# Reshaping a minibinder against bacterial thiol peroxidase

The target is a bacterial thiol peroxidase, an enzyme that protects cells by reducing peroxides.

Target sequence: MATITLKGNPIHTSGELPKQGSAAPDFQLLRGDLARASLATFSGKKILNIFPSIDTPVCAISVRKFNELASKKGVTVLNISEDLPFAQKRFCGAEGLANVETLSAFRSSFGKDYGLEITDGPLAGLAARAVLVLDGDNKVLHAELVPEIAQEPNYDAALAAIG

Starting sequence of the 93-residue minibinder: MREVERRLSRTAERATSPDDINEALLDLIEEATGRRPEVDADESEELVVQLAEQLVDVDPEEGLRNQIFAVRLYKAMRRGRPIEFLREWAAEQ

Computed backbone of the complex, before any changes:
């Protein structure tokens, strides 16, 4: 269990993020075309950009900024939320975000497996805001649980972890 | 989506089993699409997904609320407890 805030009010997660140096838990998520995806679907270094919903103000900013980082560094960014795949696709279209990878955790245990499911407050059931950077063997190089849901993640720390 | 929430909550007040919630979801999907879906009894939570896809949200705040409702109802249905969830949700509104 971790404590974070929503607009300054304490809320809690289901567990702890995978620690730096550990193997990231696998997952079974849905891509925008409804194909199933796991960690093995994506080769090389990965950024997991995790957030409560595409309908939160910070998510569009983070998706855009990590997509720019991915382009410059040649790494894969996976944008993960509990939204249904169709909602994620509509979001990308409306925001003009071409060529971004969205993964839907709606039917999955992802939030619990990563210790990110919010357990109380108005966002209970959704995932907290977090960033993980994984190497090509899916070992955690960097893990950030963003302490306030409405804050942006630390893009420079993620960039530094990519190398 | 508030009308959907209201109808499901009203059904939950009278419900004696999860099947009553399944029937309400089938009715709502049929009203939205013109077709009554066939669903396997052990996949009834998938009705939540079908209904959620009919709900086009243009307001981010209403979209977030709809997402929270859909996620929680889906999980409650997987646990066999949709009636308890719907009663709790209604009480919080």
């Amino acid at each position: 269990m971790a404590t974070i805030t929503l607009k300054g009010n304490p809320i809690h997660t289901s567990g702890e993020l995978p620690k730096q140096g550990s193997a990231a838990p696998d997952f079974q998520l849905l891509r925008g075309d409804l194909a199933r995806a796991s960690l093995a679907t994506f080769s090389g270094k990965k950024i997991l950009n995790i957030f409560p919903s595409i309908d939160t103000p910070v998510c569009a900013i983070s998706v855009r900024k990590f997509n720019e980082l991915a382009s410059k560094k040649g790494v894969t960014v996976l944008n993960i939320s509990e939204d249904l795949p169709f909602a994620q696709k509509r979001f990308c279209g409306a925001e003009g975000l071409a060529n971004v990878e969205t993964l839907s955790a709606f039917r999955s245990s992802f939030g619990k497996d990563y210790g990110l499911e919010i357990t109380d407050g108005p966002l209970a059931g959704l995932a907290a805001r977090a960033v993980l950077v994984l190497d090509g063997d899916n070992k955690v190089l960097h893990a950030e649980l963003v302490p306030e849901i409405a804050q942006e993640p630390n893009y420079d720390a993620a960039l530094a972890a990519i190398g | 989506m508030r009308e959907v929430e209201r109808r499901l909550s009203r059904t939950a007040e009278r419900a004696t089993s999860p099947d009553d919630i399944n029937e309400a979801l089938l009715d709502l999907i049929e009203e939205a699409t013109g077709r009554r879906p066939e669903v396997d009894a052990d996949e009834s939570e998938e009705l939540v997904v079908q209904l959620a896809e009919q709900l086009v949200d243009v307001d981010p705040e209403e979209g977030l609320r709809n997402q929270i409702f859909a996620v929680r109802l889906y999980k409650a249905m997987r646990r066999g407890r949709p009636i308890e969830f719907l009663r709790e949700w209604a009480a919080e509104q």

The site on the target centers on a nonpolar surface formed by Leu84, Phe86, Phe106, Leu123 and Leu126, bordered by charged residues such as Asp55, Arg90, Arg107 and Glu117. The binder meets it with helix 3, which carries Glu46, Val49 and Glu53, and with the face of helix 4 running from Leu64 to Lys75.

All structures and binding outcomes here come from computer prediction, with nothing measured in a lab. Each step makes one substitution in the best design so far and is judged against that design.

## The nonpolar face of helix 4

Step 1 is p.Ile68Val, which is predicted to come out ahead of the starting design. Binder Ile68 rests against target Leu123 and Leu126, and valine, one carbon smaller, keeps both partners. Elsewhere, binder Gln67 stops packing against target Asp83, and binder Arg72 loses its hydrogen bonds to the backbone of target Gly121 and Pro122. The smaller side chain may let the helix settle more comfortably, though the contacts alone do not explain the gain. Val68 is carried forward.

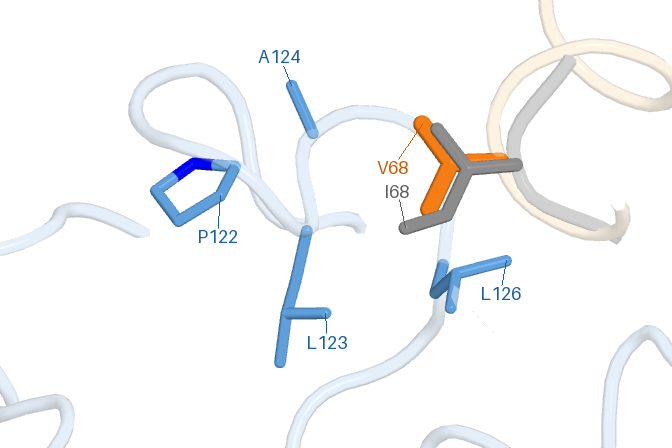
The p.Ile68Val substitution, with the old side chain in gray, the new one in orange, and target Pro122, Leu123, Ala124 and Leu126 in blue. The close-ups each come from a single predicted structure, whose polar contacts are dashed; the text counts only contacts that most of the models share.

In step 2, p.Val71Ile is expected to make the binder hold the target less well. Binder Val71 sits against target Phe106, Gly125 and Leu126 in the starting complex, whereas the isoleucine variant cannot be placed reliably. Both side chains are nonpolar and beta-branched, so the likely difficulty is a lack of room for the extra carbon. Val71 stays.

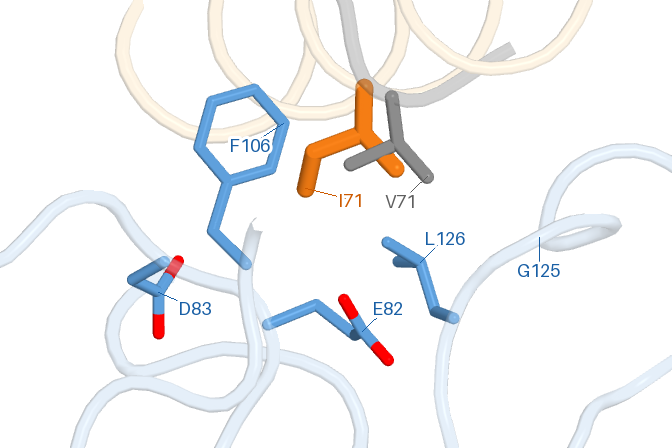
Binder p.Val71Ile beside target Phe106, Gly125 and Leu126.

Step 3 assesses p.Leu64Ala, and the modelled binder greatly underperforms the best design so far. Binder Leu64 reaches target Thr56 and Leu123. With alanine, no dependable complex emerges, plausibly because a methyl group cannot cover the surface that leucine buries. Leu64 is kept.

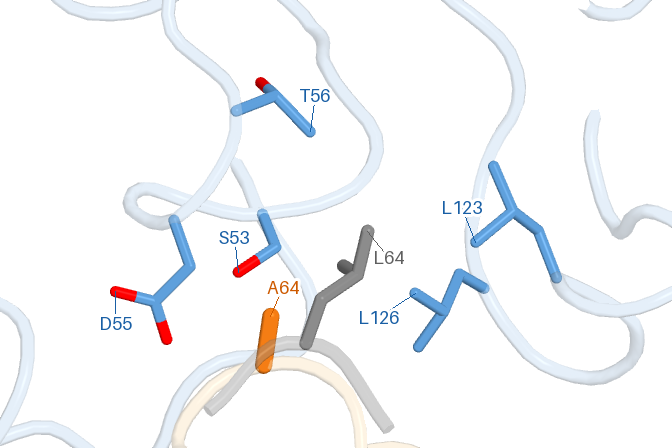
The p.Leu64Ala variant laid onto the earlier design's pose, near target Asp55, Thr56 and Leu123.

## The charged rim and the packing beside it

Step 4 brings p.Glu46Arg, whose computed standing is far below the best design so far. On helix 3, binder Glu46 forms a salt bridge with target Arg107. The variant's position on the target is uncertain, but reversing the charge probably turns that attraction into repulsion. Glu46 remains.

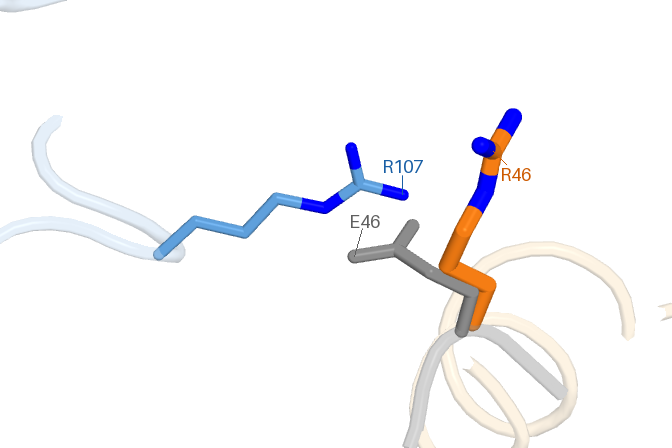
Binder p.Glu46Arg with target Arg107.

With p.Lys75His applied in step 5, predicted binding is sharply reduced. Binder Lys75, on helix 4, makes a salt bridge with target Glu117, and the histidine variant finds no convincing fit. Histidine is shorter and mostly uncharged, but it also brings a rigid ring close to the helix. That ring may be hard to accommodate, so the result need not mean the salt bridge is essential. Lys75 is retained.

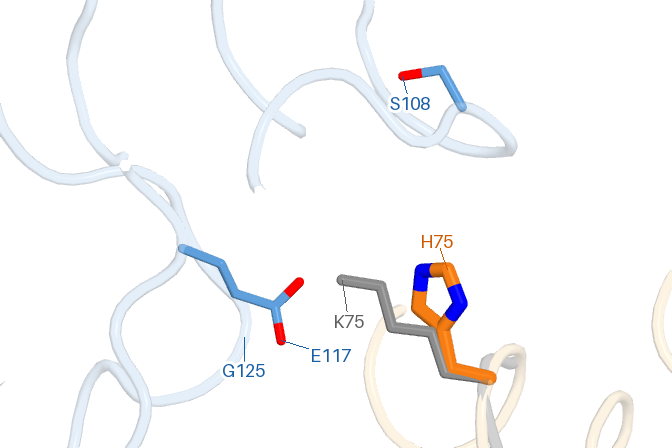
The p.Lys75His variant superimposed on the earlier design's pose, with target Ser108, Glu117 and Gly125.

Step 6, p.Val49Ile, is predicted to come out far behind the best design so far. Binder Val49, on helix 3, nestles among target Leu84, Phe106 and Arg107. Isoleucine leaves the docking unresolved, which suggests that valine already fills the available space, much as at binder position 71. Val49 stays.

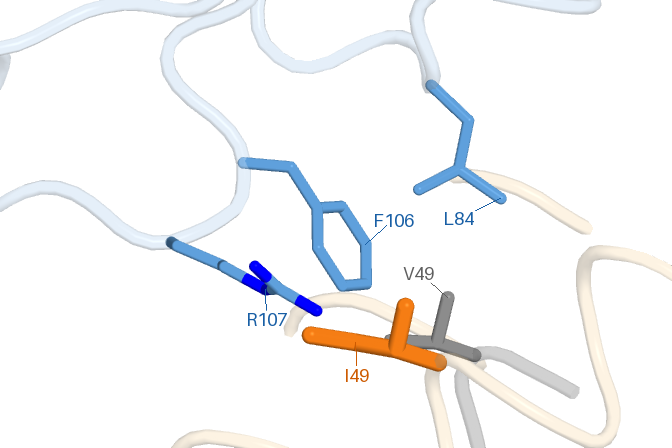
Binder p.Val49Ile among target Leu84, Phe106 and Arg107.

In step 7, p.Leu64Asp is expected to make binding much worse. In place of the binder leucine that lies against target Thr56 and Leu123 comes a short, charged side chain, and no trustworthy arrangement results. Lost nonpolar coverage is again a likely cause, perhaps compounded by the cost of stripping water from a carboxylate near target Asp55. Leu64 is kept.

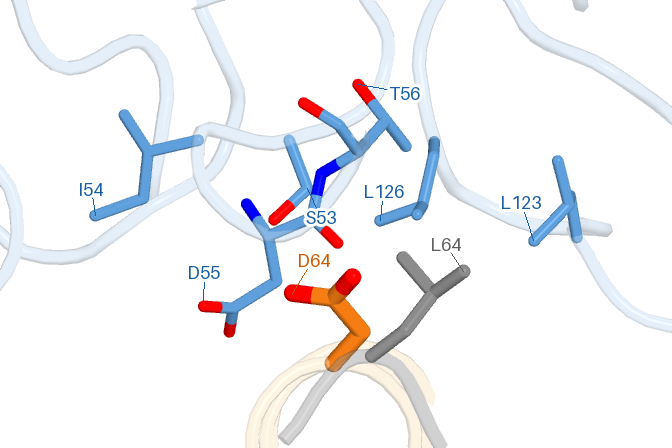
The p.Leu64Asp variant laid onto the earlier design's pose, with target Asp55, Thr56, Leu123 and Leu126.

## The loop before helix 4 and the middle of the site

Step 8 assesses p.Asp57Pro, and the modelled binder outperforms the best design so far. Binder Asp57, in the loop between helices 3 and 4, has no lasting contact with the target. Proline only grazes target Arg90, but nearby binder Pro60 now packs against target Asp55. Because proline restricts the backbone, it may hold the loop in a shape that presents helix 4 better. Pro57 is carried forward with Val68.

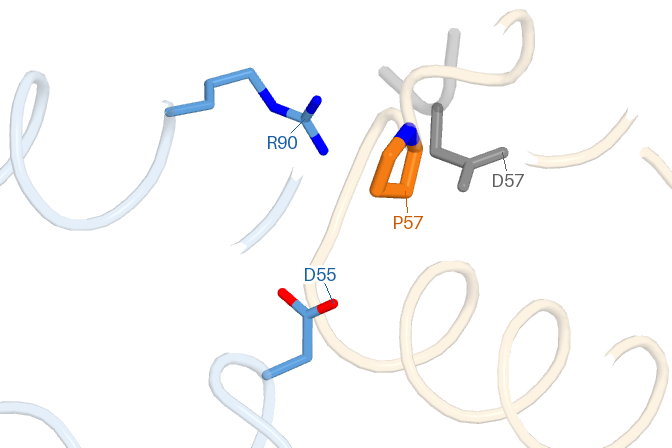
Binder p.Asp57Pro with target Asp55 and Arg90.

Step 9 brings p.Gln67Leu, whose computed standing is above the best design so far. Binder Gln67, on helix 4, donates a hydrogen bond to the backbone of target Glu82. Leucine gives this up and instead lies against target Glu82, Asp83, Phe106 and Leu126. A hydrogen bond at an interface largely replaces one made with water, so a shorter side chain that fits this spot better may be worth more. Leu67 joins the retained substitutions.

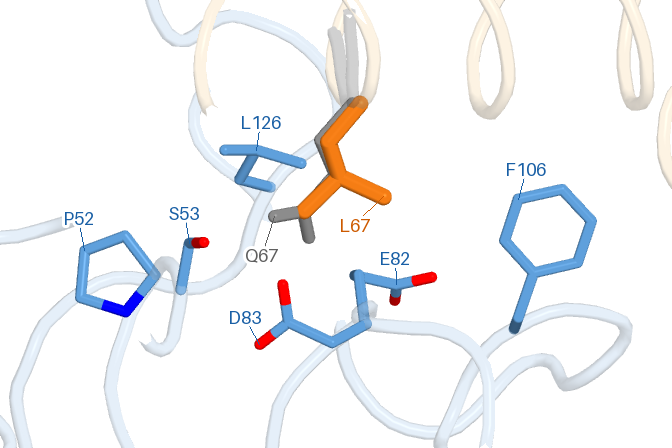
Binder p.Gln67Leu among target Glu82, Asp83, Phe106 and Leu126.

With p.Val56Pro applied in step 10, predicted binding is roughly maintained. Binder Val56, in the loop, makes no consistent target contact, and proline merely brushes target Arg90. With Pro57 next door, further stiffening may have little to add. Val56 remains.

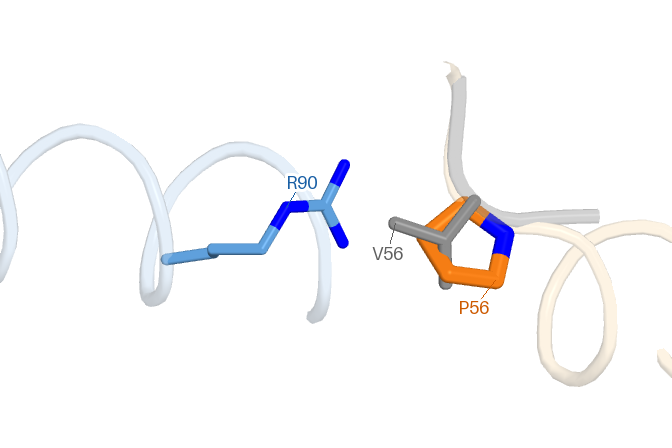
Binder p.Val56Pro with target Arg90.

Step 11, p.Leu67Asn, is predicted to come out about level with the best design so far. Leucine's packing against target Glu82, Asp83, Phe106 and Leu126 gives way to light contact with those residues and with target Pro52 and Ser53. Asparagine is polar, yet it branches at the same point as leucine and is shorter than glutamine. Length and shape may therefore matter more here than hydrophobicity. The binder keeps Leu67.

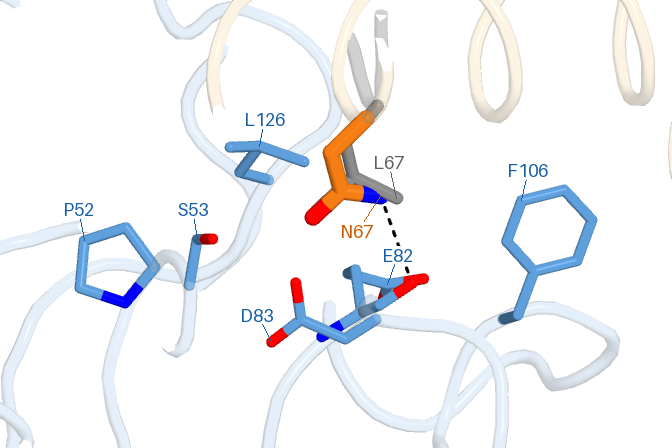
Binder p.Leu67Asn with target Pro52, Ser53, Glu82, Asp83, Phe106 and Leu126.

## Along the length of helix 4

In step 12, p.Val68Tyr is expected to make the binder hold the target far less well. Binder Val68 fits against target Leu123 and Leu126, while the tyrosine variant has no well-defined placement. Valine, isoleucine and tyrosine together suggest a confined space that suits the smallest of them and cannot take an aromatic ring. Val68 stays.

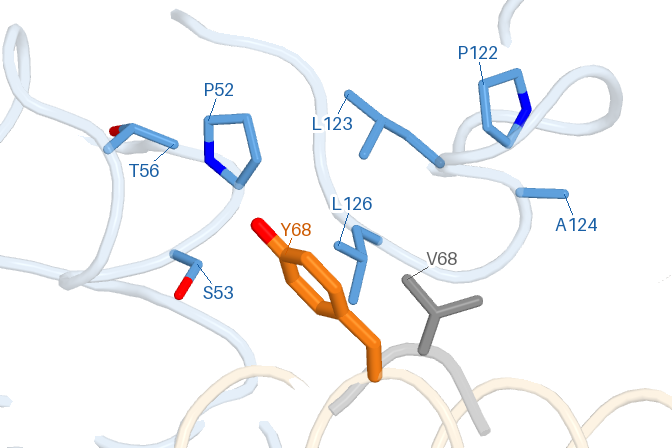
Binder p.Val68Tyr near target Thr56, Pro122, Leu123 and Leu126.

Step 13 assesses p.Tyr74Asp, and the modelled binder falls far short of the best design so far. Binder Tyr74 lies against target Phe106 and Arg107. Aspartate keeps both partners and even forms a salt bridge with Arg107. However, binder Leu67 loses its packing with target Phe106, and binder Arg78 and Arg79 now sit near the like charges of target Arg107 and Lys112, respectively. The new ion pair apparently cannot offset these changes and the loss of the broad aromatic ring. Tyr74 is retained.

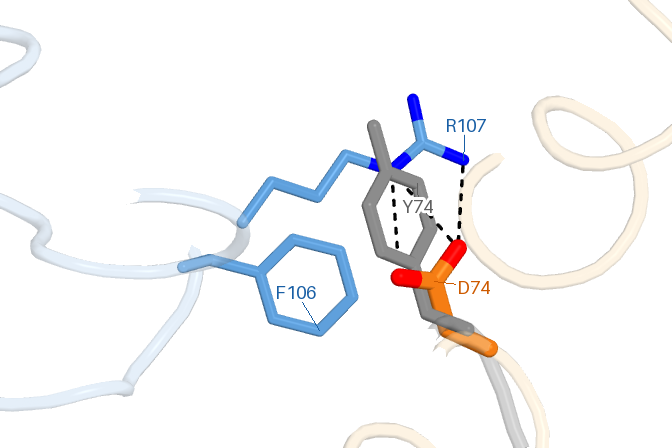
Binder p.Tyr74Asp with target Phe106 and Arg107.

Step 14 brings p.Arg72Leu, whose computed standing is far below the best design so far. By this stage, binder Arg72 only skims target Ala124, yet the leucine variant cannot be docked with any certainty. So faint a contact does not explain so large a drop. Arg72 remains.

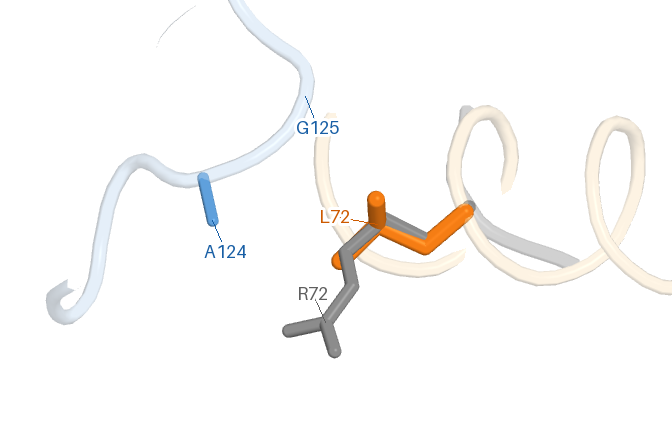
The p.Arg72Leu variant superimposed on the earlier design's pose, beside target Ala124 and Gly125.

With p.Leu64Gly applied in step 15, predicted binding is greatly reduced. Leucine's packing against target Thr56 and Leu123 disappears, leaving glancing contact with target Ser53, Asp55 and Leu126. Binder Val58 replaces Pro60 against target Asp55, and binder Leu67 picks up target Ser53, suggesting a local shift. Glycine can also destabilize a helix, but the simplest reading of alanine, aspartate and glycine together is that this position needs nonpolar bulk. Leu64 is kept.

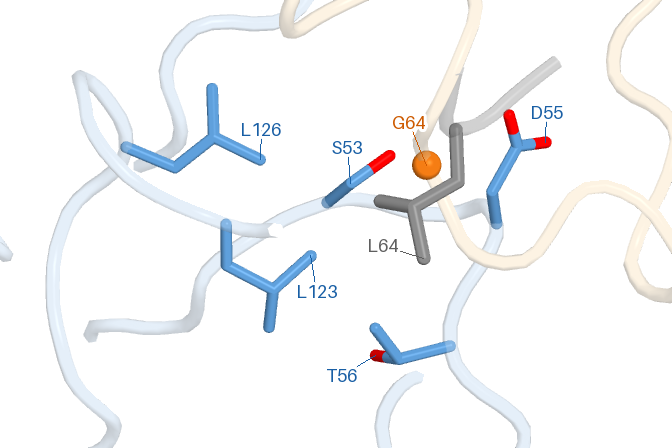
Binder p.Leu64Gly with target Ser53, Asp55, Thr56, Leu123 and Leu126.

## The periphery of the interface

Step 16, p.Glu43Arg, is predicted to come out about even with the best design so far. Neither side chain makes a stable target contact from this binder loop position. Unlike the same reversal at binder position 46, it disturbs no pairing across the interface, which probably explains the tolerance. Glu43 stays.

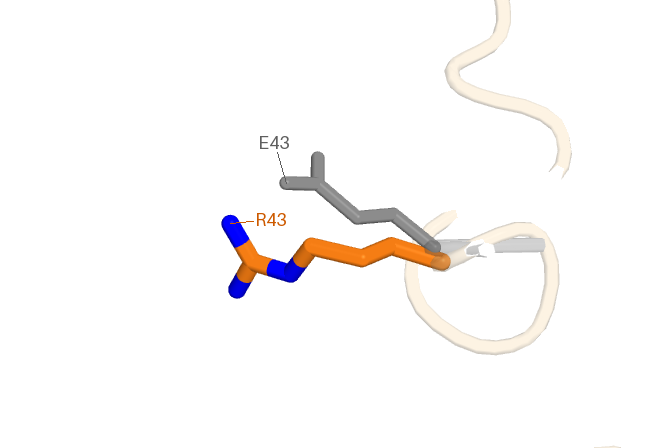
Binder p.Glu43Arg, with no target residue close enough to be drawn.

In step 17, p.Glu53His is expected to weaken binding. Binder Glu53, on helix 3, rests against target Phe86, and histidine keeps that contact while adding target Leu84. The contacts do not account for the decline, a reminder that touching more of the target need not help. Glu53 is retained.

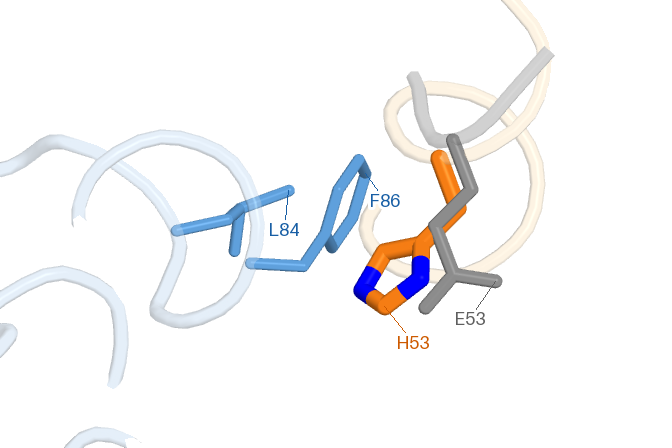
Binder p.Glu53His beside target Leu84 and Phe86.

Step 18 assesses p.Lys75Ser, and the modelled binder performs much like the best design so far. The salt bridge from binder Lys75 to target Glu117 is lost, and serine makes no persistent contact in its place. The bridge thus appears dispensable, and the histidine result more likely reflects a poorly accommodated ring than a missing charge. Lys75 remains.

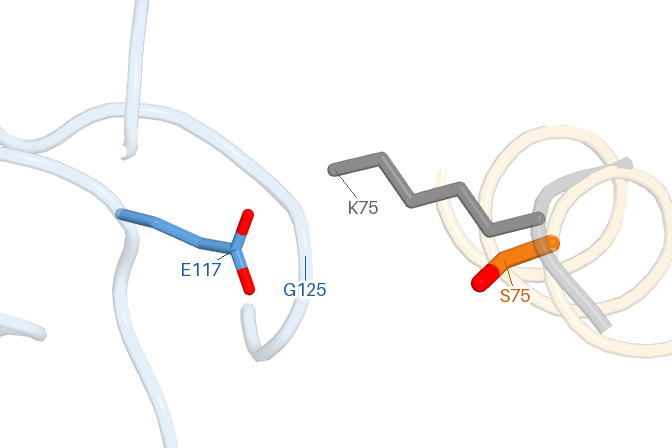
Binder p.Lys75Ser with target Glu117 and Gly125.

## The interface as a whole

The best design overall is the one reached in step 9, p.Asp57Pro/p.Gln67Leu/p.Ile68Val. It is predicted to bind far better than the starting design, and its interface is modelled with confidence.

Final sequence: MREVERRLSRTAERATSPDDINEALLDLIEEATGRRPEVDADESEELVVQLAEQLVPVDPEEGLRNLVFAVRLYKAMRRGRPIEFLREWAAEQ

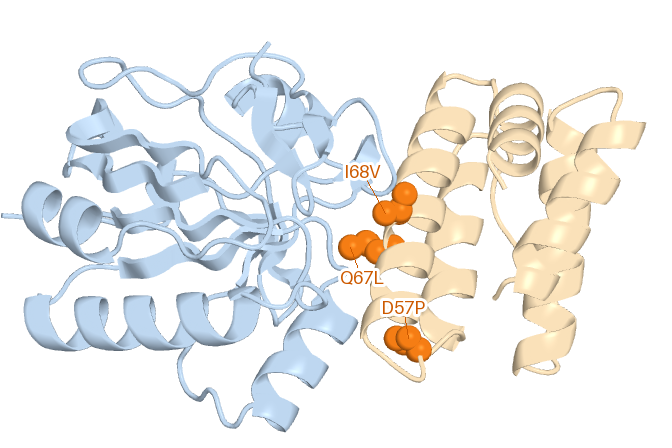
The whole final complex, with the target in pale blue, the binder in pale orange, and the side chains that differ from the start as orange spheres.

The predictions favor a closely fitted, mostly nonpolar face over target Leu84, Phe106, Leu123 and Leu126. On the binder, that means valine at positions 49, 68 and 71, a full-sized leucine at 64, and tyrosine at 74, with the unvaried Ala70 also lying against target Phe106. Binder position 67 prefers leucine to glutamine, and the similarly shaped asparagine does about as well as leucine.

Around this core, the predictions favor binder Glu46 opposite target Arg107, binder Glu53 against target Phe86, arginine at 72, and proline at 57, which may help seat binder Pro60 against target Asp55. There is some freedom at the binder's edges, where arginine at 43, proline at 56 and serine at 75 each change little.

The computed outcomes argue against enlarging the binder's interface valines, shrinking or charging Leu64, and putting a positive charge at 46. They also disfavor aspartate at 74, leucine at 72, and histidine at 53 or 75. On this surface, predicted binding appears to depend more on side chains of the proper size and shape than on simply adding contacts.